The target is a CopG family transcriptional regulator from Actinomycetes.

Target sequence: MRQGAVHPMTTRLNVNINDETAAALKELAKKNQTSVTEIVRRATGLYKFVADELGEGSKTLQVVDDKSNERTTLHVL

Starting antibody Fv, numbered sequentially along each chain: VH: EVQLVESGAEVKKPGASVKVSCKASGYTFTDYDMHWVRQAPGQRLEWMGWIDPENGETKYSQKFQDRVTITRDTSASTAYMELSSLRSEDTAIYYCARNRPLFSDGEISLNINVPGYWGQGTLVTVSS VL: QSALTQPASVSGSPGQSITISCTGTSSDNGRYGLVSWFQQHPGKAPKLMLYDVEPSSSGVSSRFSGSKSGNTASLTISGLQAEDEADYYCSSGTSNDKYVFGGGTKLTVL

Backbone model:
């Protein structure tokens, strides 16, 4: 339920996941010392941000090595 | 309480078809995938397929894909498995089994496609 | 279907520990394949005991534990009891969203 609103509010997701996704969620939650739910929130937020930025067609997603400044272009989707 | 109640035992002749039902109760039927698994007497478990009852999507074992049809009736909370062109080696107990949650809280349920809750099985005997 | 390979039988005496292995191909349980374990007593439906290396529910005795290394998963039963005598199956999802069971292992106590 959301704070500050006086109405019943539950946005429930019921999702069947494969073993690959299950393993990734467990590993990320453990590594980051957080819950599976929080990992889902972070992953969804990250994906939406990247998808919105790239959807304009003028931007590229890159990973930069901090020591060498070498760039690798990532292709999302 | 999650319950899966299968239809009664069947006796069939070679060449016929059989349709086994699996009535679900104690949960929202469309929230979880349903597996069908068989076991011939003294033999190993064999996975036959699964259905997503929300949209009717299925996956079948390559061994059975030409003869098996898995369906559901959401208004009756019931899954069905139909096996056609029966042979004597199809004599087996046929189970329905629902997948289970890996993680669930008040906002999200993430379910794994592992058969966690089982019906009691339906014996199908194929003999002339 | 893809082979999850189990020994046909294992045996142990009450109080001992036994281990049942489950070996798959690298394509079916390499990077992301999580193995489940089922116990089946004669005349009964299988019961899910472990998912990955964890008990499937609080109703599964802590005597049952799992481990994995490379392409092999293992089920260990400690403090073996007579009622542990059953068939045990490993299982896994596959890369094409299907499912598979191992050949099964008959555990004999005594």

All structures and effects on binding described here are computed predictions, not laboratory measurements.

## Design 1: heavy N111→K

The predicted outcome of heavy N111→K is a less stable complex. In CDR-H3, N111 hydrogen-bonds to target N14 and N16, and its backbone pairs with target V15 and I17, as neighboring strands do in a sheet. The lysine variant has no reliable pose. A long, charged side chain may fit poorly here, and the starting design remains the parent.

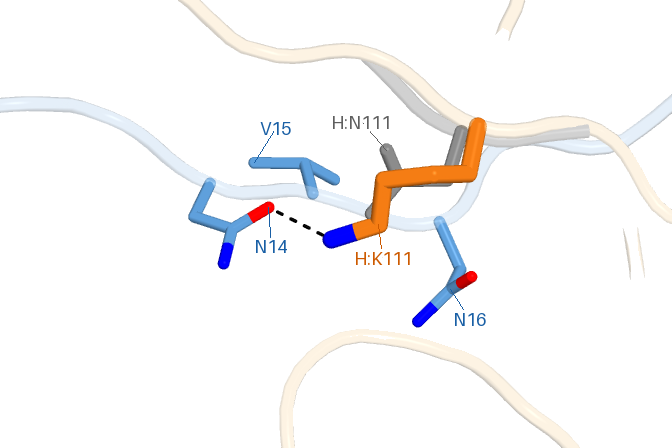
Heavy N111→K beside target N14, V15 and N16, with the old side chain gray, the new one orange and target residues blue. Here and below, any dashes link polar atoms that lie close in one sampled model; the description keeps to bonds found in a majority of the models.

## Design 2: heavy L110→F

Relative to the parent, heavy L110→F weakens the predicted association. This CDR-H3 leucine rests against target V15. Phenylalanine also reaches target I17, V36 and V40, and heavy G106 gains a backbone hydrogen bond to target R12. The added contacts do not explain the decline, though the rigid ring may crowd this hydrophobic patch. Leucine stays.

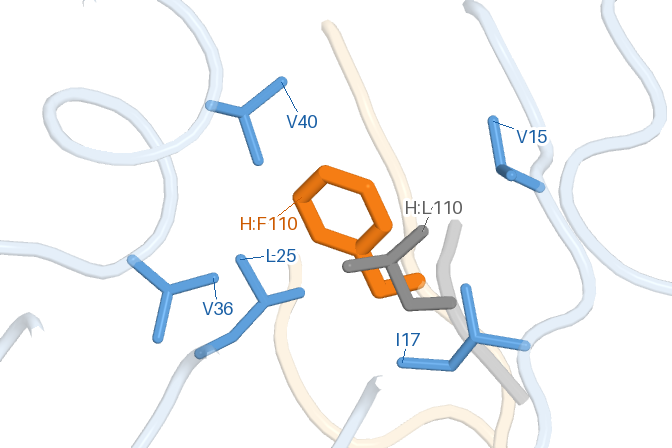
Heavy L110→F with target V15, I17, L25, V36 and V40.

## Design 3: light D52→S

For light D52→S, predicted binding is lower. In CDR-L2, D52 forms a salt bridge with target K26. Serine is short and neutral, so it cannot replace that charge pairing, and the variant cannot be placed with confidence. The charge probably matters, and aspartate is retained.

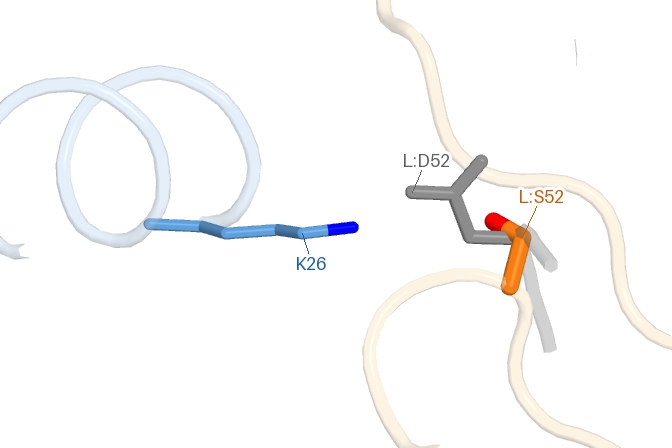
Light D52→S with target K26.

## Design 4: heavy L110→W

According to the structural model, heavy L110→W decreases binding. The leucine's contact with target V15 gives way to an uncertain pose. Both aromatic replacements have now fared worse, which suggests that this site suits a smaller, more adaptable hydrophobic side chain. The parent is unchanged.

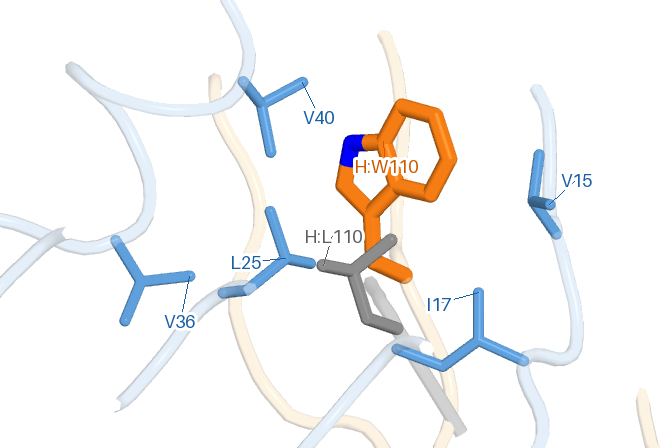
Heavy L110→W with target V15, I17, L25, V36 and V40.

## Design 5: heavy D33→Y

The predicted effect of heavy D33→Y is improved target engagement. In CDR-H1, the aspartate lies against target N16 and hydrogen-bonds to it. Tyrosine gives up the bond but keeps the packing, while light D52 gains close contact with target K26. A broad ring may cover the asparagine's flat amide well, without the cost of stripping water from a charged group. This design becomes the parent.

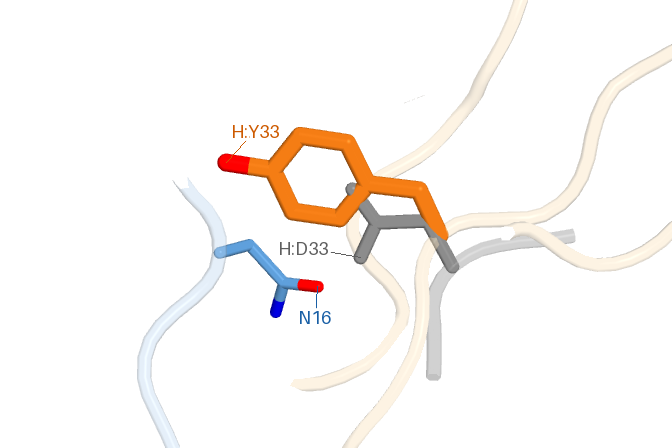
Heavy D33→Y with target N16.

## Design 6: heavy N111→W

Heavy N111→W is predicted to destabilize the complex severely. The parent's asparagine bonds to target N14 and N16 while its backbone pairs with the target strand, whereas tryptophan yields no dependable pose. Together with the lysine result, this suggests little room for a large side chain. The mutation is dropped.

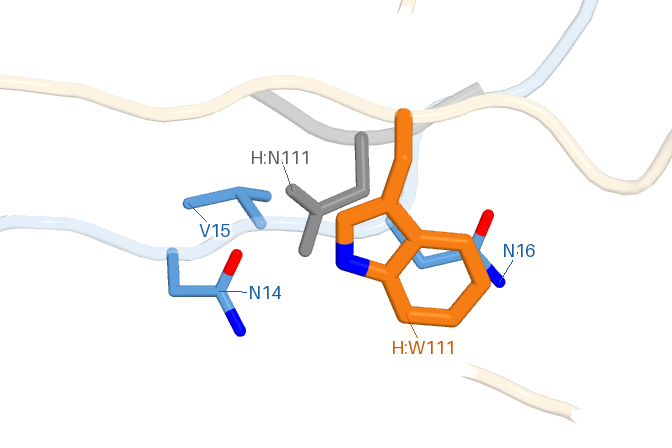
Heavy N111→W with target N14, V15 and N16.

## Design 7: heavy Y32→Q

Compared with the parent, heavy Y32→Q weakens the modelled association. This CDR-H1 tyrosine only grazes target N14 and N16, and glutamine only grazes N16. Such faint contacts hardly explain the loss. The ring may instead help shape the loop that carries heavy D31 and Y33, and it stays in place.

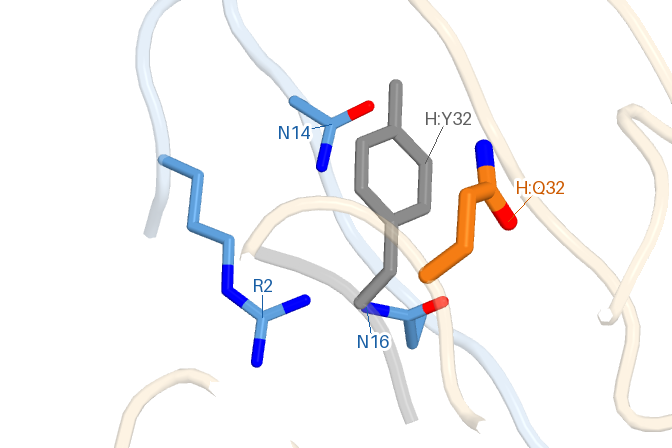
Heavy Y32→Q with target R2, N14 and N16.

## Design 8: heavy D31→S

For heavy D31→S, predicted binding is about steady. In CDR-H1, D31 lies against target N14 and makes backbone hydrogen bonds to N14 and N16. Serine keeps only the link to N16. Meanwhile, heavy S109 moves against target N14, and heavy L102 loses contact with target A22. The acidic side chain appears dispensable, but without a gain the parent stands.

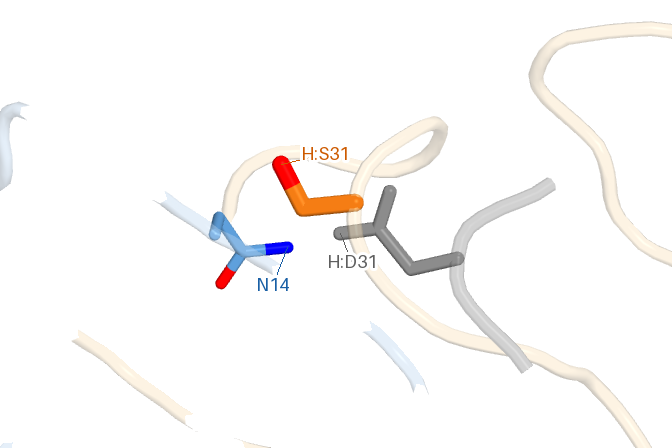
Heavy D31→S with target N14.

## Design 9: heavy N111→T

According to the model, heavy N111→T leaves binding essentially unaffected. Threonine preserves the backbone pairing with target V15 and I17 and the hydrogen bond to N16, but not the bond to N14. Heavy S109 now bonds to target R12 and N14, and heavy L102 reaches target I17. Against that, heavy D31 loses its backbone bonds and heavy L110 leaves target V15.

Unlike lysine and tryptophan, threonine is compact and polar, which is probably what this position needs. The parent keeps N111.

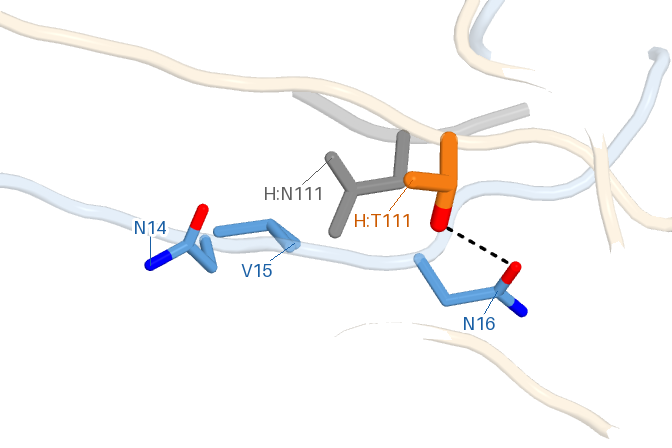
Heavy N111→T with target N14, V15 and N16.

## Design 10: heavy S104→N

With heavy S104→N, predicted target engagement is comparable to the parent's. This CDR-H3 serine just brushes target R12, and asparagine finds no consistent partner. Heavy L102 also slips off target A22. Neither polar side chain seems to contribute much here, and the mutation is not carried forward.

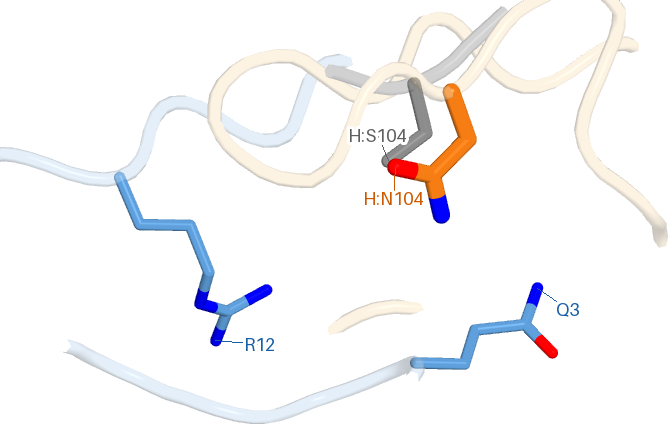
Heavy S104→N with target Q3 and R12.

## Design 11: heavy S109→G

The computed outcome of heavy S109→G is a complex of about the same stability. Serine and glycine both pair through their backbone with target L13 and V15, so this CDR-H3 position probably works mainly through its main chain. Heavy E54 and I112 gain contact with target R2 and I17, respectively, while heavy L102 leaves target A22 and light Y32 leaves target D19. Serine is retained.

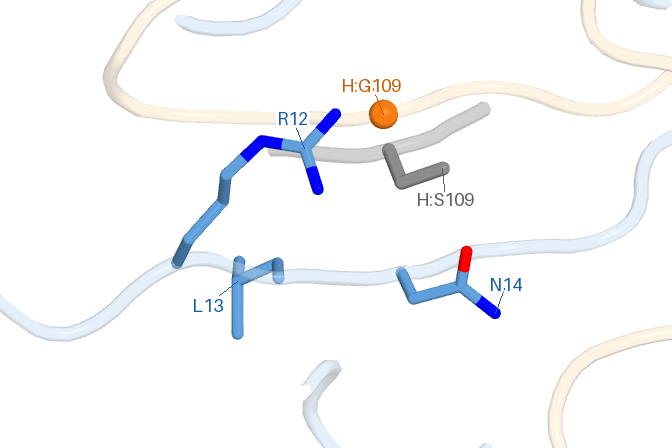
Heavy S109→G with target R12, L13 and N14.

## Design 12: light L34→D

Relative to the parent, light L34→D greatly weakens the predicted association. This CDR-L1 leucine lies along a target helix, touching D19, A22, A23 and K26. The aspartate variant has no trustworthy pose. It would put a charge against the alanines' methyl groups and near the like-charged D19, a plausible reason for the loss. Leucine stays.

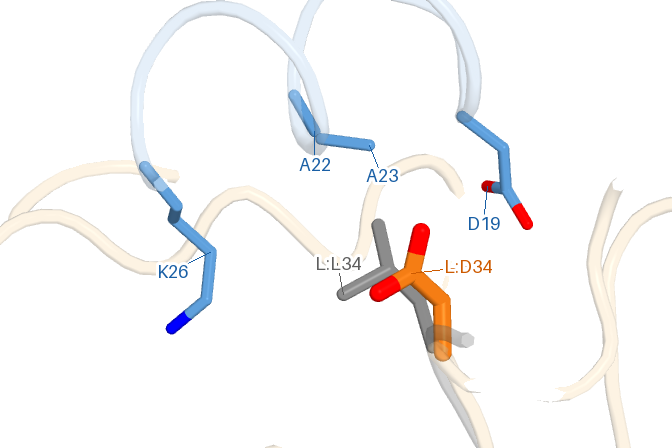
Light L34→D, with the variant laid onto the parent's pose, beside target D19, A22, A23 and K26.

## Design 13: heavy L102→D

For heavy L102→D, computed binding holds roughly steady. This CDR-H3 leucine touches target A22, whereas aspartate makes only glancing contact with target K26 and forms no salt bridge. The leucine contact has also vanished in several other designs that matched the parent, so it probably contributes little. The parent is unchanged.

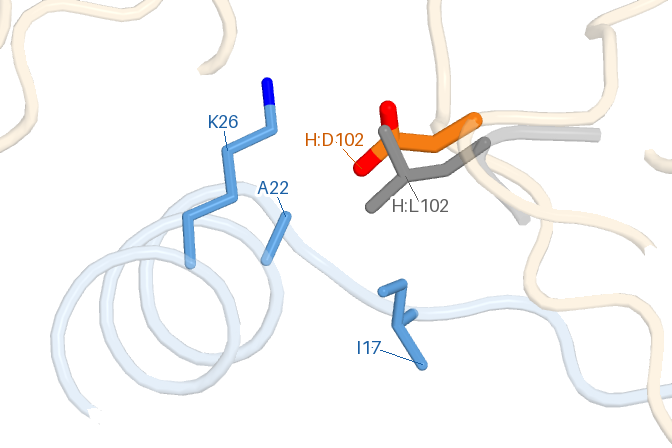
Heavy L102→D with target I17, A22 and K26.

## Design 14: heavy L102→F

According to the structural model, heavy L102→F increases binding. Where leucine touches only target A22, phenylalanine nestles among I17, A22, L25 and K26. It seems to fill a largely nonpolar hollow between strand and helix that leucine and aspartate leave mostly empty.

Nearby, heavy Y33 gains a backbone hydrogen bond to target N16, heavy S109 bonds to target R12, and heavy I112 meets target I17. Heavy N111 loses its bond to target N16, and light D52 loses its packing against target K26 but keeps the salt bridge. This design becomes the parent.

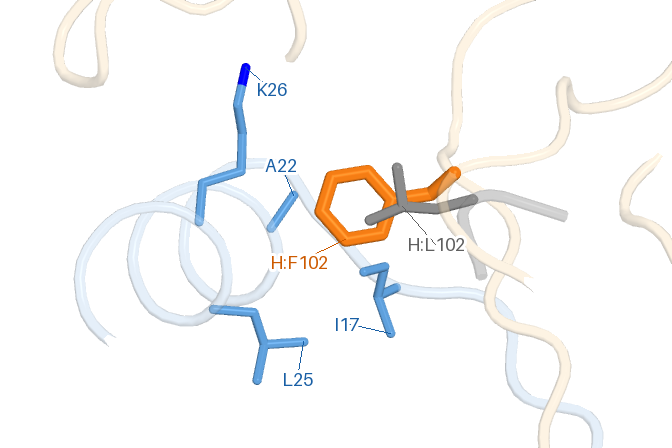
Heavy L102→F with target I17, A22, L25 and K26.

## Design 15: heavy F102→Y

The predicted effect of heavy F102→Y is sharply reduced engagement. Phenylalanine sits among target I17, A22, L25 and K26, but tyrosine, which adds only a hydroxyl, gives no credible pose. The rigid ring may force that hydroxyl into a tight, nonpolar space that the shorter aspartate never reaches. Phenylalanine is kept.

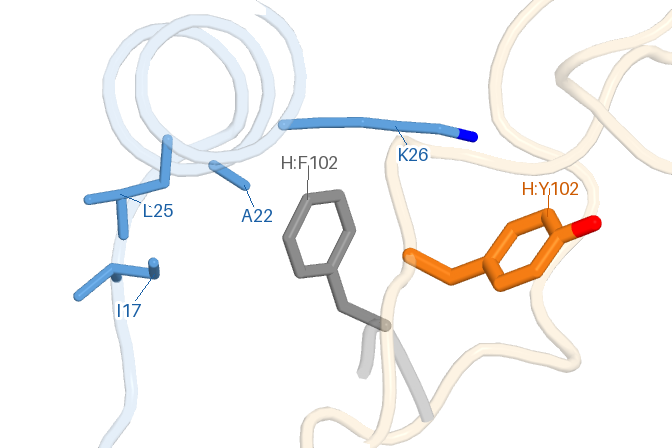
Heavy F102→Y with target I17, A22, L25 and K26.

## Design 16: heavy F103→R

Heavy F103→R is predicted to destabilize the complex. Both side chains at this CDR-H3 position lie against target V36, but the neighboring heavy F102 loses target A22 and L25, and heavy Y33 loses its backbone bond to target N16. A restored bond from heavy N111 to target N16 and contact between light L34 and target K26 apparently do not compensate. The ring at 103 may help seat its neighbor, and it stays.

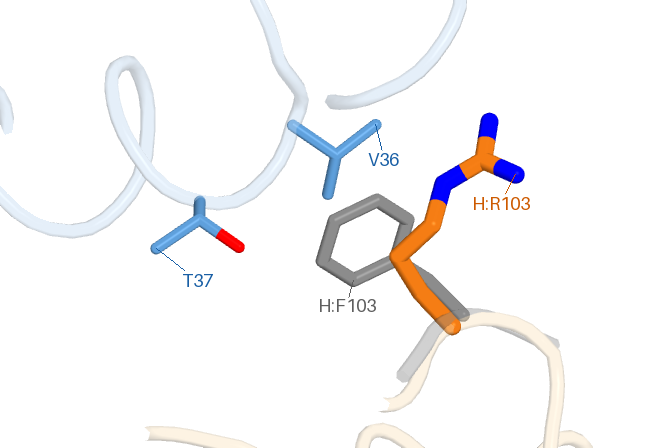
Heavy F103→R with target V36 and T37.

## Design 17: light D52→Q

Against the parent, light D52→Q markedly weakens the modelled association. The salt bridge to target K26 disappears, and glutamine makes no lasting contact. Although heavy E107 gains contact with target T37, heavy F102 leaves target L25, heavy L110 leaves target V15, and heavy Y33 loses its backbone bond to target N16. Both neutral replacements fare worse, suggesting that the charge pair helps position the wider interface. Aspartate remains.

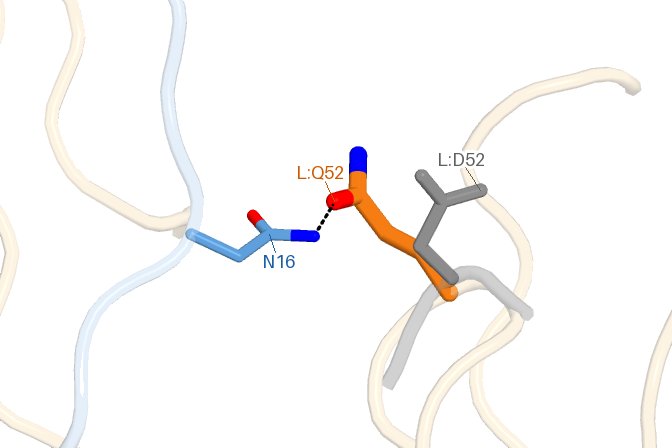
Light D52→Q, with the parent laid onto the new pose, shown with target N16.

## Design 18: heavy E107→G

For heavy E107→G, predicted binding is about level with the parent's. Glycine removes this CDR-H3 residue's salt bridge to target R41 but preserves its backbone pairing with target L13. Heavy G106 also gains a backbone hydrogen bond to target R12. This salt bridge thus appears more expendable than the one to target K26. The mutation is not adopted.

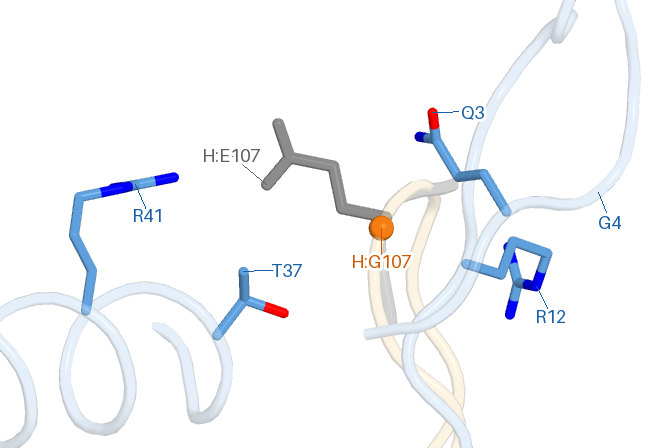
Heavy E107→G with target Q3, G4, R12, T37 and R41.

## The final design

The best design overall is design 14, carrying heavy D33→Y + heavy L102→F. It is predicted to bind far better than the starting antibody, although confidence in its modelled interface is only moderate.

Final sequence: VH: EVQLVESGAEVKKPGASVKVSCKASGYTFTDYYMHWVRQAPGQRLEWMGWIDPENGETKYSQKFQDRVTITRDTSASTAYMELSSLRSEDTAIYYCARNRPFFSDGEISLNINVPGYWGQGTLVTVSS VL: QSALTQPASVSGSPGQSITISCTGTSSDNGRYGLVSWFQQHPGKAPKLMLYDVEPSSSGVSSRFSGSKSGNTASLTISGLQAEDEADYYCSSGTSNDKYVFGGGTKLTVL

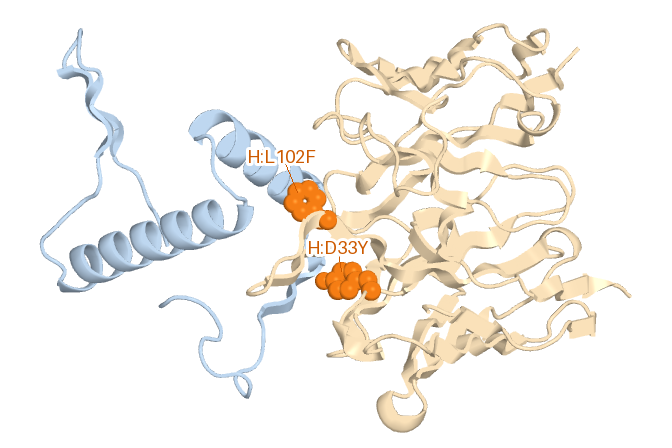
The whole final complex, with the target pale blue, the binder pale orange and side chains that differ from the start as orange spheres.

## What this target wants

The predictions favor a CDR-H3 that runs alongside the target strand from L13 to I17, pairing through the backbone of heavy 107, 109, 111 and 113. Glycine is tolerated at heavy 107 or 109. Heavy 111 does best with a compact polar residue, asparagine or threonine, and heavy 110 with leucine against target V15.

Around that strand, they favor tyrosine at heavy 33 over target N16, phenylalanine at heavy 102 among target I17, A22, L25 and K26, and phenylalanine at heavy 103 against target V36. Tyrosine is also preferred to glutamine at heavy 32, despite little direct contact. On the light chain, the target helix is best met by leucine at 34 and by aspartate at 52, paired with target K26.

The predictions argue against long or bulky side chains at heavy 111, aromatic rings at heavy 110, tyrosine at heavy 102, arginine at heavy 103, an acidic residue at light 34 and loss of the charge at light 52.